Mutations in a minibinder against a DJ-1/PfpI domain-containing protein

A tyrosine on a target helix sits at the centre of the binding site, where both helices of the starting 63-residue minibinder meet it. The target is a DJ-1/PfpI domain-containing protein from the Cyanobacteriota/Melainabacteria group, and the sequence shown may be one domain of it. All structures and binding effects reported here are computed, not measured.

Target: MELSGKKVLIFAGPDFEDRELFYPLYRFLEAGATVKVAGLGEKTYKGKYGLPIEVDGVCADFVKDSWDAVVVPGGWAPDKIRANNDALEIVRKTLKNGNVVASICHGGWVLASADVVKGKTVTSYENIKHDLIHAGATWVDREVVVDQGIVTSRKPSDLPAFCRETIKLLQKSKVAV

Starting binder: GKESKSDEEEEEEEFLRKFRRLMEQFTRLFEDDDDDDGGEEVIELLKRIQRIVIEYYERILNS

Structure prediction before any mutation:
């Protein structure tokens, strides 16, 4: 399978965007990845549209592990995720290890708080573009942007491209070597 | 026995075919629409996928 042997961590929190969490979760499972979901203290969160996700643990449970990719779905969950120091450390460590960080919609708030977008080109939900610009990024309006291990997208309709580009990075020899 | 091992492989293949088919449907909904009332249709498809995935993984954990 495309992602056999790869480990992916997805963040969850209250009022996550259901499509932006579940589409990557299922797409990466379909591709053969090991996927875990990290929460903020609760065992279960409801998305904006009412779909529940049961987490595999809290961010502290996963911060000492190595992840091939870390995914930040949007909705309102990023407002809480960005305040979690273990979540921010997971993002920083993943990029420092040469691995992938992918964020969509409001997920870019987590990247801004982790201070990992300086000098990089990104996209996001358009209403947070100034937050990313002030964090040192160049913001563009594109379906998906890939720059220096970061994959970003804007909204649910971008999800096929978002996951496609994340998978391509995960398959590259620089991750395998 | 060996018969049950073959049945497990057949069940996994059937799950993967069903899952991939539903994921293709899911992907196509995004290609046609952007943030319109198609969100409800996407949510209903998610519920179907979630049910299949949970049922399959529960069987794996119990075997």
């Amino acid at each position: 399978m495309e992602l056999s042997g790869k480990k992916v961590l997805i963040f969850a929190g209250p009022d996550f965007e259901d499509r932006e969490l579940f589409y990557p979760l299922y797409r990466f499972l379909e591709a053969g990845a090991t996927v875990k979901v990290a929460g903020l203290g609760e065992k279960t969160y409801k998305g904006k549209y009412g779909l529940p996700i049961e987490v595999d643990g809290v961010c502290a449970d996963f911060v000492k592990d190595s992840w091939d990719a870390v995914v930040v779905p949007g909705g309102w969950a990023p407002d809480k995720i960005r305040a979690n120091n273990d979540a921010l450390e997971i993002v920083r460590k993943t990029l420092k290890n040469g691995n992938v960080v992918a964020s969509i919609c409001h997920g870019g708030w987590v990247l801004a708080s982790a201070d990992v977008v300086k000098g990089k080109t990104v996209t996001s939900y358009e209403n947070i573009k100034h937050d990313l610009i002030h964090a040192g990024a160049t913001w563009v309006d594109r379906e998906v942007v890939v720059d220096q291990g970061i994959v970003t997208s804007r909204k649910p309709s971008d999800l096929p491209a978002f996951c496609r580009e994340t998978i391509k990075l995960l398959q590259k020899s620089k991750v395998a070597v | 026995g060996k018969e049950s091992k073959s049945d497990e492989e057949e069940e996994e293949e059937e799950f993967l075919r069903k899952f991939r088919r539903l994921m293709e449907q899911f992907t196509r909904l995004f290609e046609d629409d952007d943030d319109d009332d198609g969100g409800e249709e996407v949510i209903e498809l998610l519920k179907r996928i979630q049910r299949i995935v949970i049922e399959y993984y529960e069987r794996i954990l119990n075997s």

That central residue is the target's Tyr26. The binder's first helix also covers target Tyr23, Glu30 and the segment from Pro156 to Pro160, while its second reaches target Arg19, Phe22, Tyr49 and Leu51. Each design mutates the best binder so far, called the parent, and is compared with it.

(1) With Met23→Leu and Leu46→Phe, binding is expected to decrease relative to the parent. Binder Met23, in the first helix, lies against target Tyr23, Tyr26, Arg27 and Glu30. Binder Leu46, in the second, meets target Arg19, Phe22, Tyr26 and Leu51. The variant has no reliable pose. Branching at 23 or bulk at 46 may spoil the fit, but the effects cannot be separated. The starting binder remains the parent.

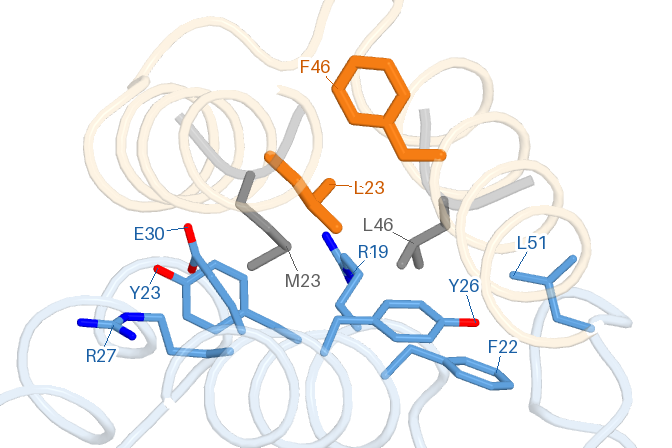
Met23→Leu and Leu46→Phe laid onto the parent's pose near target Phe22, Tyr23 and Tyr26, with old side chains gray, new ones orange and target residues blue. Only one of the repeated predictions is pictured each time, with dashes for its possible hydrogen bonds; the description keeps to bonds found in a majority of the models.

(2) Should the binder carry Phe30→Tyr, its predicted affinity falls. In the first helix, Phe30 contacts target Arg19, Tyr23, Pro156, Ser157, Leu159 and Pro160. The tyrosine variant cannot be placed with confidence, perhaps because this largely nonpolar patch offers neither room nor a partner for the added hydroxyl. Phenylalanine stays.

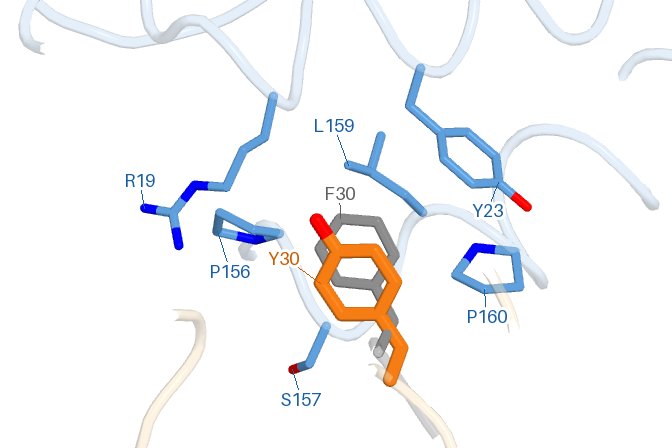
Phe30→Tyr beside target Tyr23, Pro156, Leu159 and Pro160.

(3) As for Phe19→Lys with Thr27→Ser, the binder is modelled to bind worse. In its first helix, Phe19 covers target Tyr26, Leu29 and Glu30, while Thr27 hydrogen-bonds to target Tyr23 and touches Pro160. The variant's placement is uncertain. Lysine trades a ring for a charge, and serine keeps the hydroxyl but lacks the methyl, so either could cost nonpolar contact. Both are dropped.

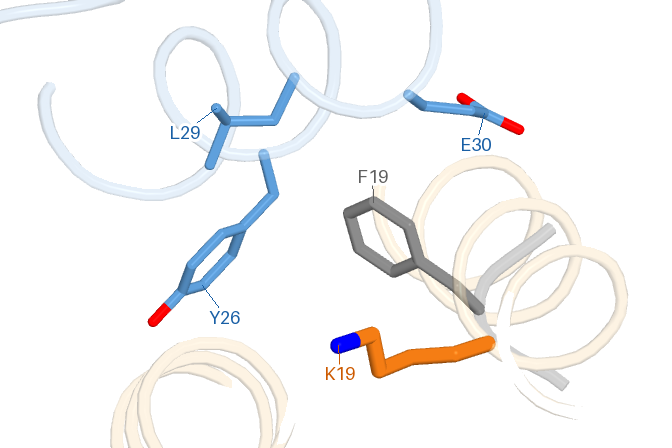
Phe19→Lys laid onto the parent's pose near target Tyr26, Leu29 and Glu30.

(4) Once Phe19→Ile and Ile49→Val are introduced, binding is expected to stay level with the parent. Binder Ile19 keeps the contact with target Glu30 but loses Tyr26 and Leu29. In the second helix, Val49 still reaches target Tyr26, as isoleucine did. Smaller nonpolar side chains thus appear tolerable as a pair, but the parent is retained.

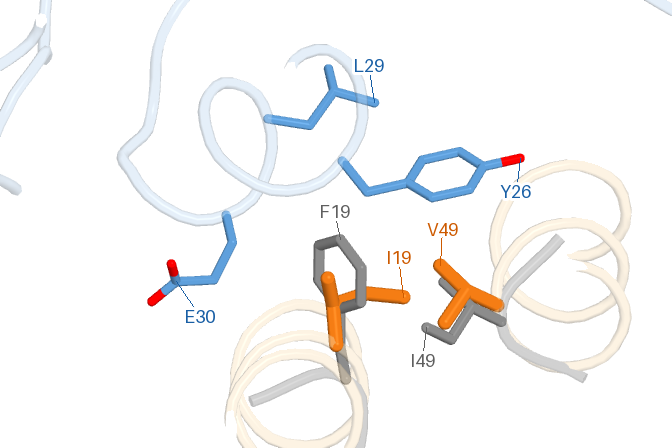
Phe19→Ile and Ile49→Val near target Tyr26, Leu29 and Glu30.

(5) If the binder carries Met23→Arg, its computed affinity drops. No dependable pose emerges to replace methionine's contacts with target Tyr23, Tyr26, Arg27 and Glu30. Arginine could in principle pair with the glutamate, but it would also bring a bulky positive group into a packed site beside target Arg27. Methionine is kept.

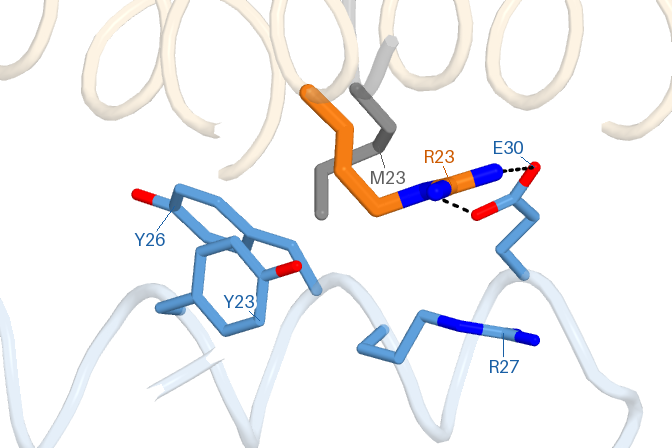
Met23→Arg among target Tyr23, Tyr26, Arg27 and Glu30.

(6) For Phe30→Trp, the prediction is weaker binding. The indole must fit where phenylalanine meets target Tyr23 and the Pro156 to Pro160 segment, and the modelled complex becomes unreliable. Taken with the tyrosine design, this suggests little room for anything larger than phenylalanine. The parent is unchanged.

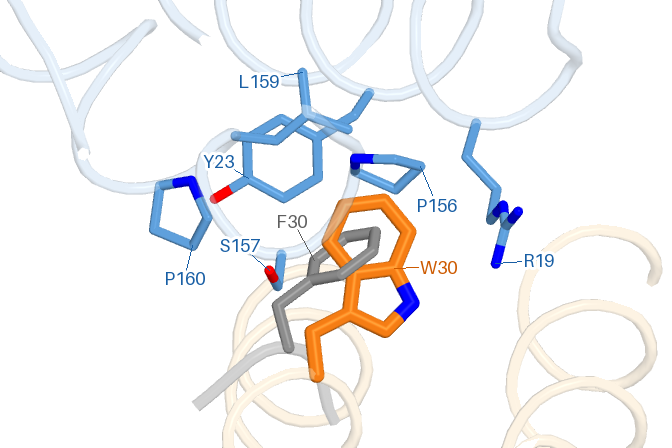
Phe30→Trp beside target Tyr23, Pro156, Leu159 and Pro160.

(7) With Lys47→Arg, binding is expected to match that of the parent. Either side chain at this second-helix position rests against target Leu51. Both offer a long aliphatic stem and a positive tip, and the guanidinium finds no new partner. The mutation is not carried forward.

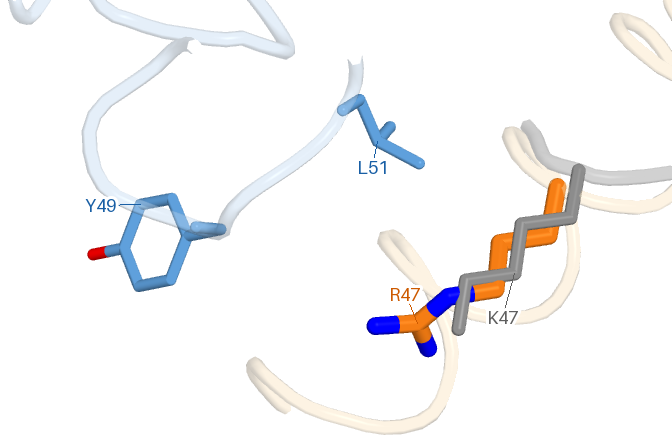
Lys47→Arg near target Tyr49 and Leu51.

(8) Should the binder carry Gly39→Phe, its predicted affinity rises. Gly39, at the start of the second helix, only grazes target Arg19. The new ring packs against target Tyr49, which binder Ile43 ceases to touch. The gain plausibly comes from covering an aromatic loop residue from a position that had no side chain. This design becomes the parent.

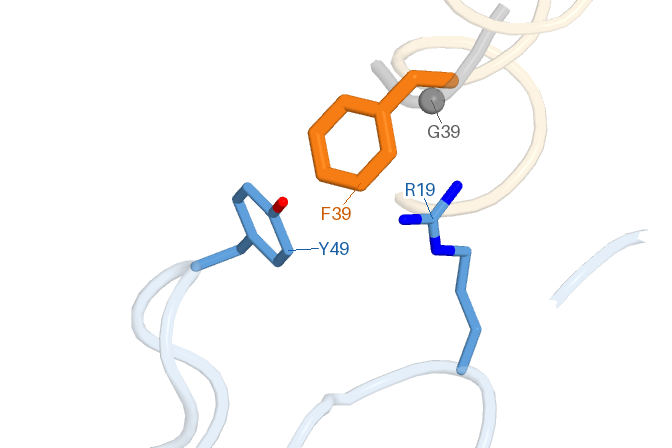
Gly39→Phe near target Arg19 and Tyr49.

(9) As for Gln50→Arg, the binder is computed to bind worse. In the starting complex, Gln50 of the second helix lies against target Tyr26. Arginine is longer and charged, but the variant yields no trustworthy pose, so the contacts do not explain the loss on this parent. The mutation is set aside.

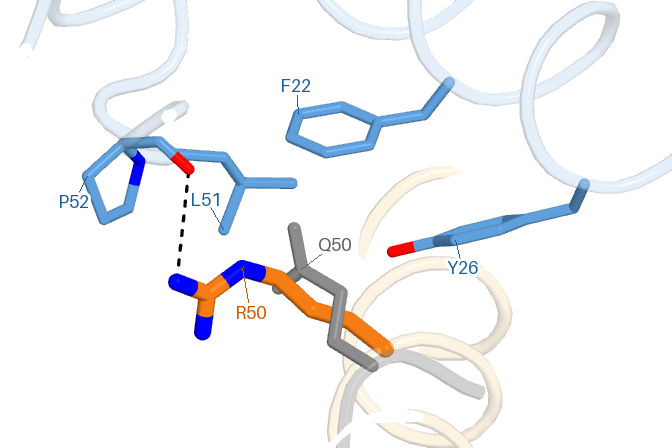
Gln50→Arg near target Phe22, Tyr26, Leu51 and Pro52.

(10) Once Arg20→Glu is made, binding is expected to remain about level. Arg20, in the binder's first helix, contacts target Glu30, and the mutation puts a like charge close to that residue. The repulsion carries no evident cost, possibly because water screens charges at the edge of the site. The parent keeps arginine.

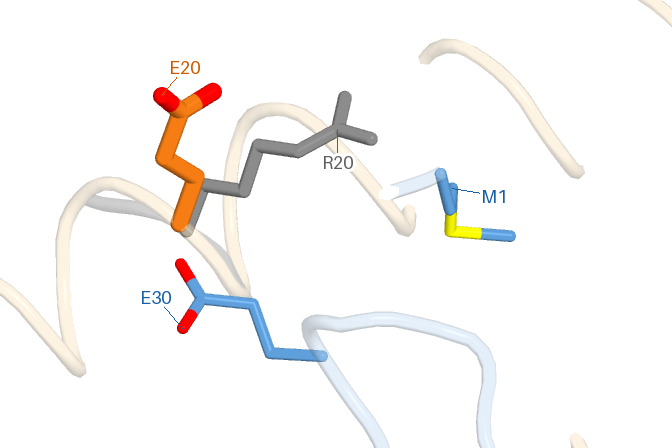
Arg20→Glu near target Met1 and Glu30.

(11) If the binder carries Met23→Lys, its modelled affinity declines. Lysine is unbranched and flexible like methionine, yet it gives no credible pose against target Tyr23, Tyr26 and Arg27. Together with the arginine design, this suggests that the space between these residues disfavors a positive charge, despite nearby target Glu30. Methionine again stays.

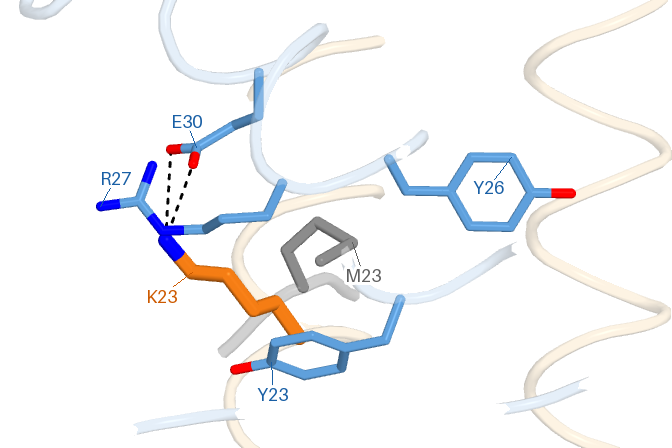
Met23→Lys among target Tyr23, Tyr26, Arg27 and Glu30.

(12) For Thr27→Trp, the prediction is far weaker binding. Binder Thr27 hydrogen-bonds to target Tyr23 and fits against both that ring and Pro160. Tryptophan removes the hydroxyl and adds a large double ring, and the binder can no longer be positioned reliably. Crowding and loss of the hydrogen bond are both likely contributors. The mutation is discarded.

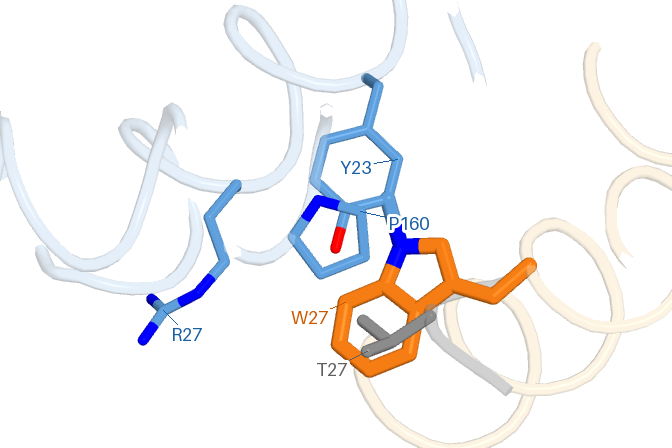
Thr27→Trp near target Tyr23, Arg27 and Pro160.

(13) With Phe30→Leu, binding is expected to increase relative to the parent. Leucine keeps the contacts with target Tyr23, Pro156, Leu159 and Pro160 and gives up those with the polar Arg19 and Ser157. Elsewhere, binder Ile43 regains target Tyr49, and binder Phe19 loses target Leu29. Since tyrosine and tryptophan both fare worse than phenylalanine, the patch seems to suit a compact nonpolar side chain. This design is the new parent.

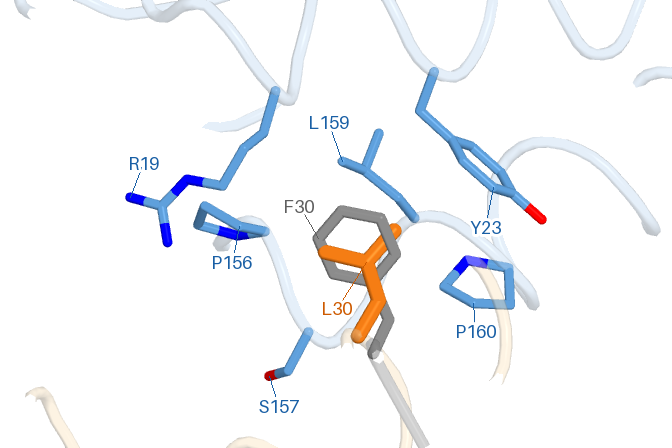
Phe30→Leu beside target Tyr23, Pro156, Leu159 and Pro160.

(14) Should the binder carry Glu10→Ala and Ile43→Met, its predicted affinity improves. Position 10, in the first helix, has no persistent target contact before or after. At 43, the longer, more flexible methionine meets target Asp18 and Leu51, where isoleucine touched Tyr49. Binder Glu31 also gains a salt bridge with target Arg164. Methionine is the more direct explanation, although neither mutation is tested alone. Both are carried forward.

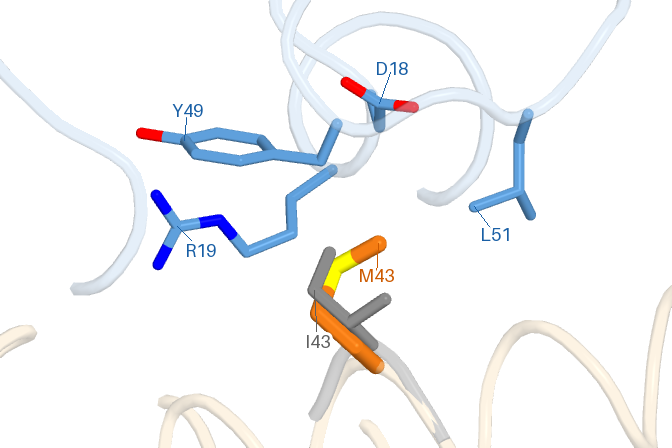
Ile43→Met near target Asp18, Arg19, Tyr49 and Leu51.

(15) As for Phe19→Trp with Lys47→Tyr, the binder is modelled to bind less well. Binder Trp19 contacts target Leu29 and Glu30 in place of Tyr26 and Glu30, while binder Tyr47 loses lysine's contact with target Leu51. Binder Gln50 moves its hydrogen bond from the backbone of target Pro52 to Tyr26. Target Glu30 gains a salt bridge with binder Arg20 but loses binder Met23. The new interactions apparently do not offset the losses, and neither ring can be singled out. The parent stands.

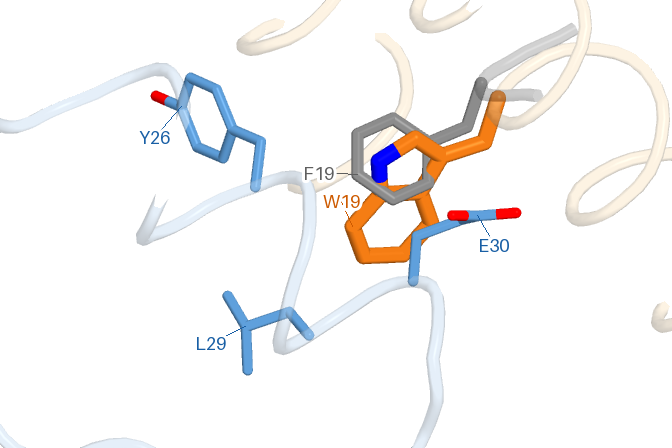
Phe19→Trp near target Tyr26, Leu29 and Glu30.

(16) Once Phe19→Leu and Gln50→Arg are combined, binding is expected to increase. Binder Leu19 contacts target Leu29 and Glu30 and no longer Tyr26. Binder Arg50 preserves glutamine's hydrogen bond to the backbone of target Pro52 and adds packing against Phe22, Tyr26 and Pro52. Binder Met23 loses target Glu30, and binder Glu31 loses its salt bridge. Arginine alone was unfavorable in design 9, so any benefit from it may depend on Leu19 or on the mutations adopted since. The pair enters the parent.

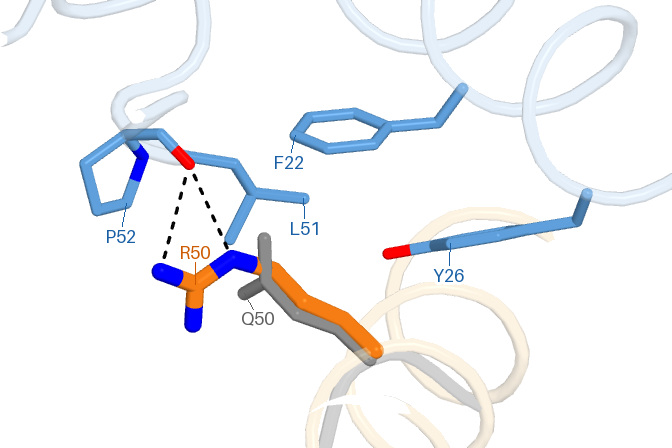
Gln50→Arg near target Phe22, Tyr26, Leu51 and Pro52.

(17) If the updated binder carries Lys47→Arg, its computed affinity holds steady. As in design 7, arginine simply takes over the contact with target Leu51, which suggests that the shared aliphatic stem matters more than the form of the charged tip. Lysine is retained.

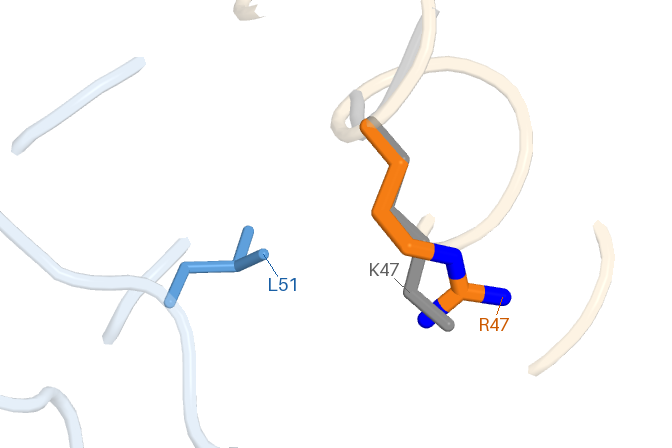
Lys47→Arg beside target Leu51.

(18) For Ser4→Lys, the prediction is binding about as strong as before. The position lies near the binder's N-terminus, in the first helix, and neither residue makes a lasting contact with the target. The added charge appears too remote to matter and is not adopted.

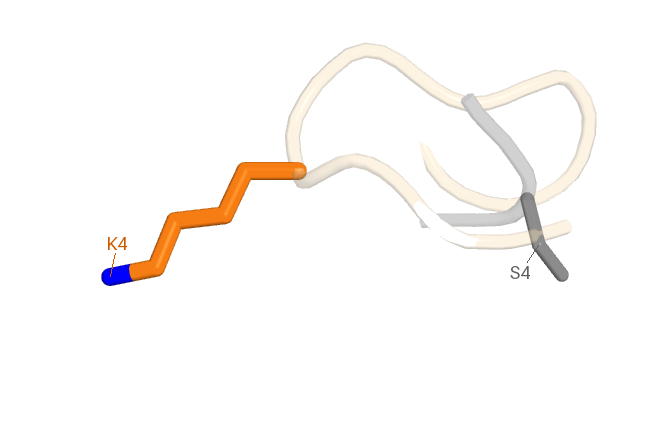
Ser4→Lys with the parent laid onto the new pose and no target residue close enough to draw.

(19) With Ile54→Lys, binding is expected to stay level with the parent. Neither side chain at this second-helix position engages the target consistently, which probably explains why exchanging a nonpolar residue for a charged one has little effect. The parent keeps isoleucine.

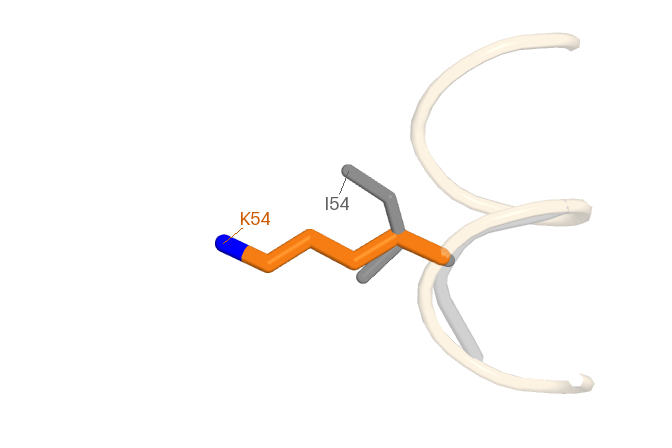
Ile54→Lys, with no target residue close enough to draw.

Design 16 is the best overall, with a confidently modelled interface and far better predicted binding than the starting binder. It carries Glu10→Ala, Phe19→Leu, Phe30→Leu, Gly39→Phe, Ile43→Met and Gln50→Arg.

Final binder: GKESKSDEEAEEEEFLRKLRRLMEQFTRLLEDDDDDDGFEEVMELLKRIRRIVIEYYERILNS

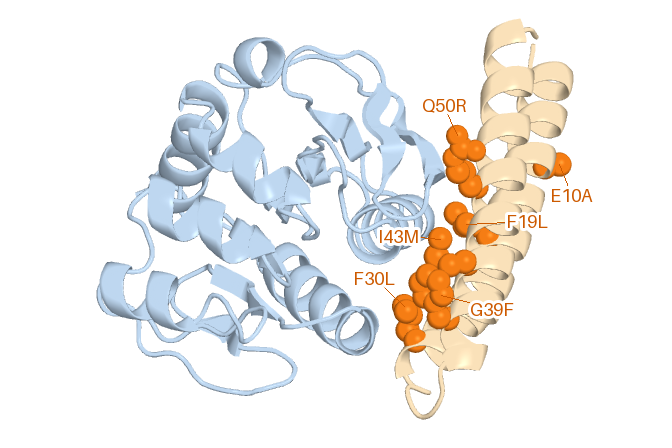
The final complex, with the target pale blue, the binder pale orange and side chains that differ from the start as orange spheres.

The predictions favor a closely fitted, mostly nonpolar surface around the target's Tyr23 and Tyr26. On the binder's first helix, this means uncharged Met23 between those rings, small Thr27 hydrogen-bonding to target Tyr23, and compact Leu30 against target Pro156, Leu159 and Pro160. Binder Phe26 also meets target Tyr23 but is untested, and a medium-sized nonpolar residue at binder position 19 serves near target Leu29 and Glu30.

On the second helix, the predictions favor an aromatic ring at 39 against target Tyr49. Binder Met43 and Leu46 cover target Asp18, Arg19 and Leu51, and Ile49 and Val53 border target Tyr26, though none of these is tested alone. Lysine or arginine suits position 47. Binder Arg50 joins aromatic packing to a backbone hydrogen bond at target Pro52, but is favored only alongside Leu19 in the later parent.

The changes to avoid, by these predictions, are a positive charge at binder position 23, larger rings at 30 and, above all, tryptophan at 27. The charge changes tried at 4, 20 and 54 offer no expected gain.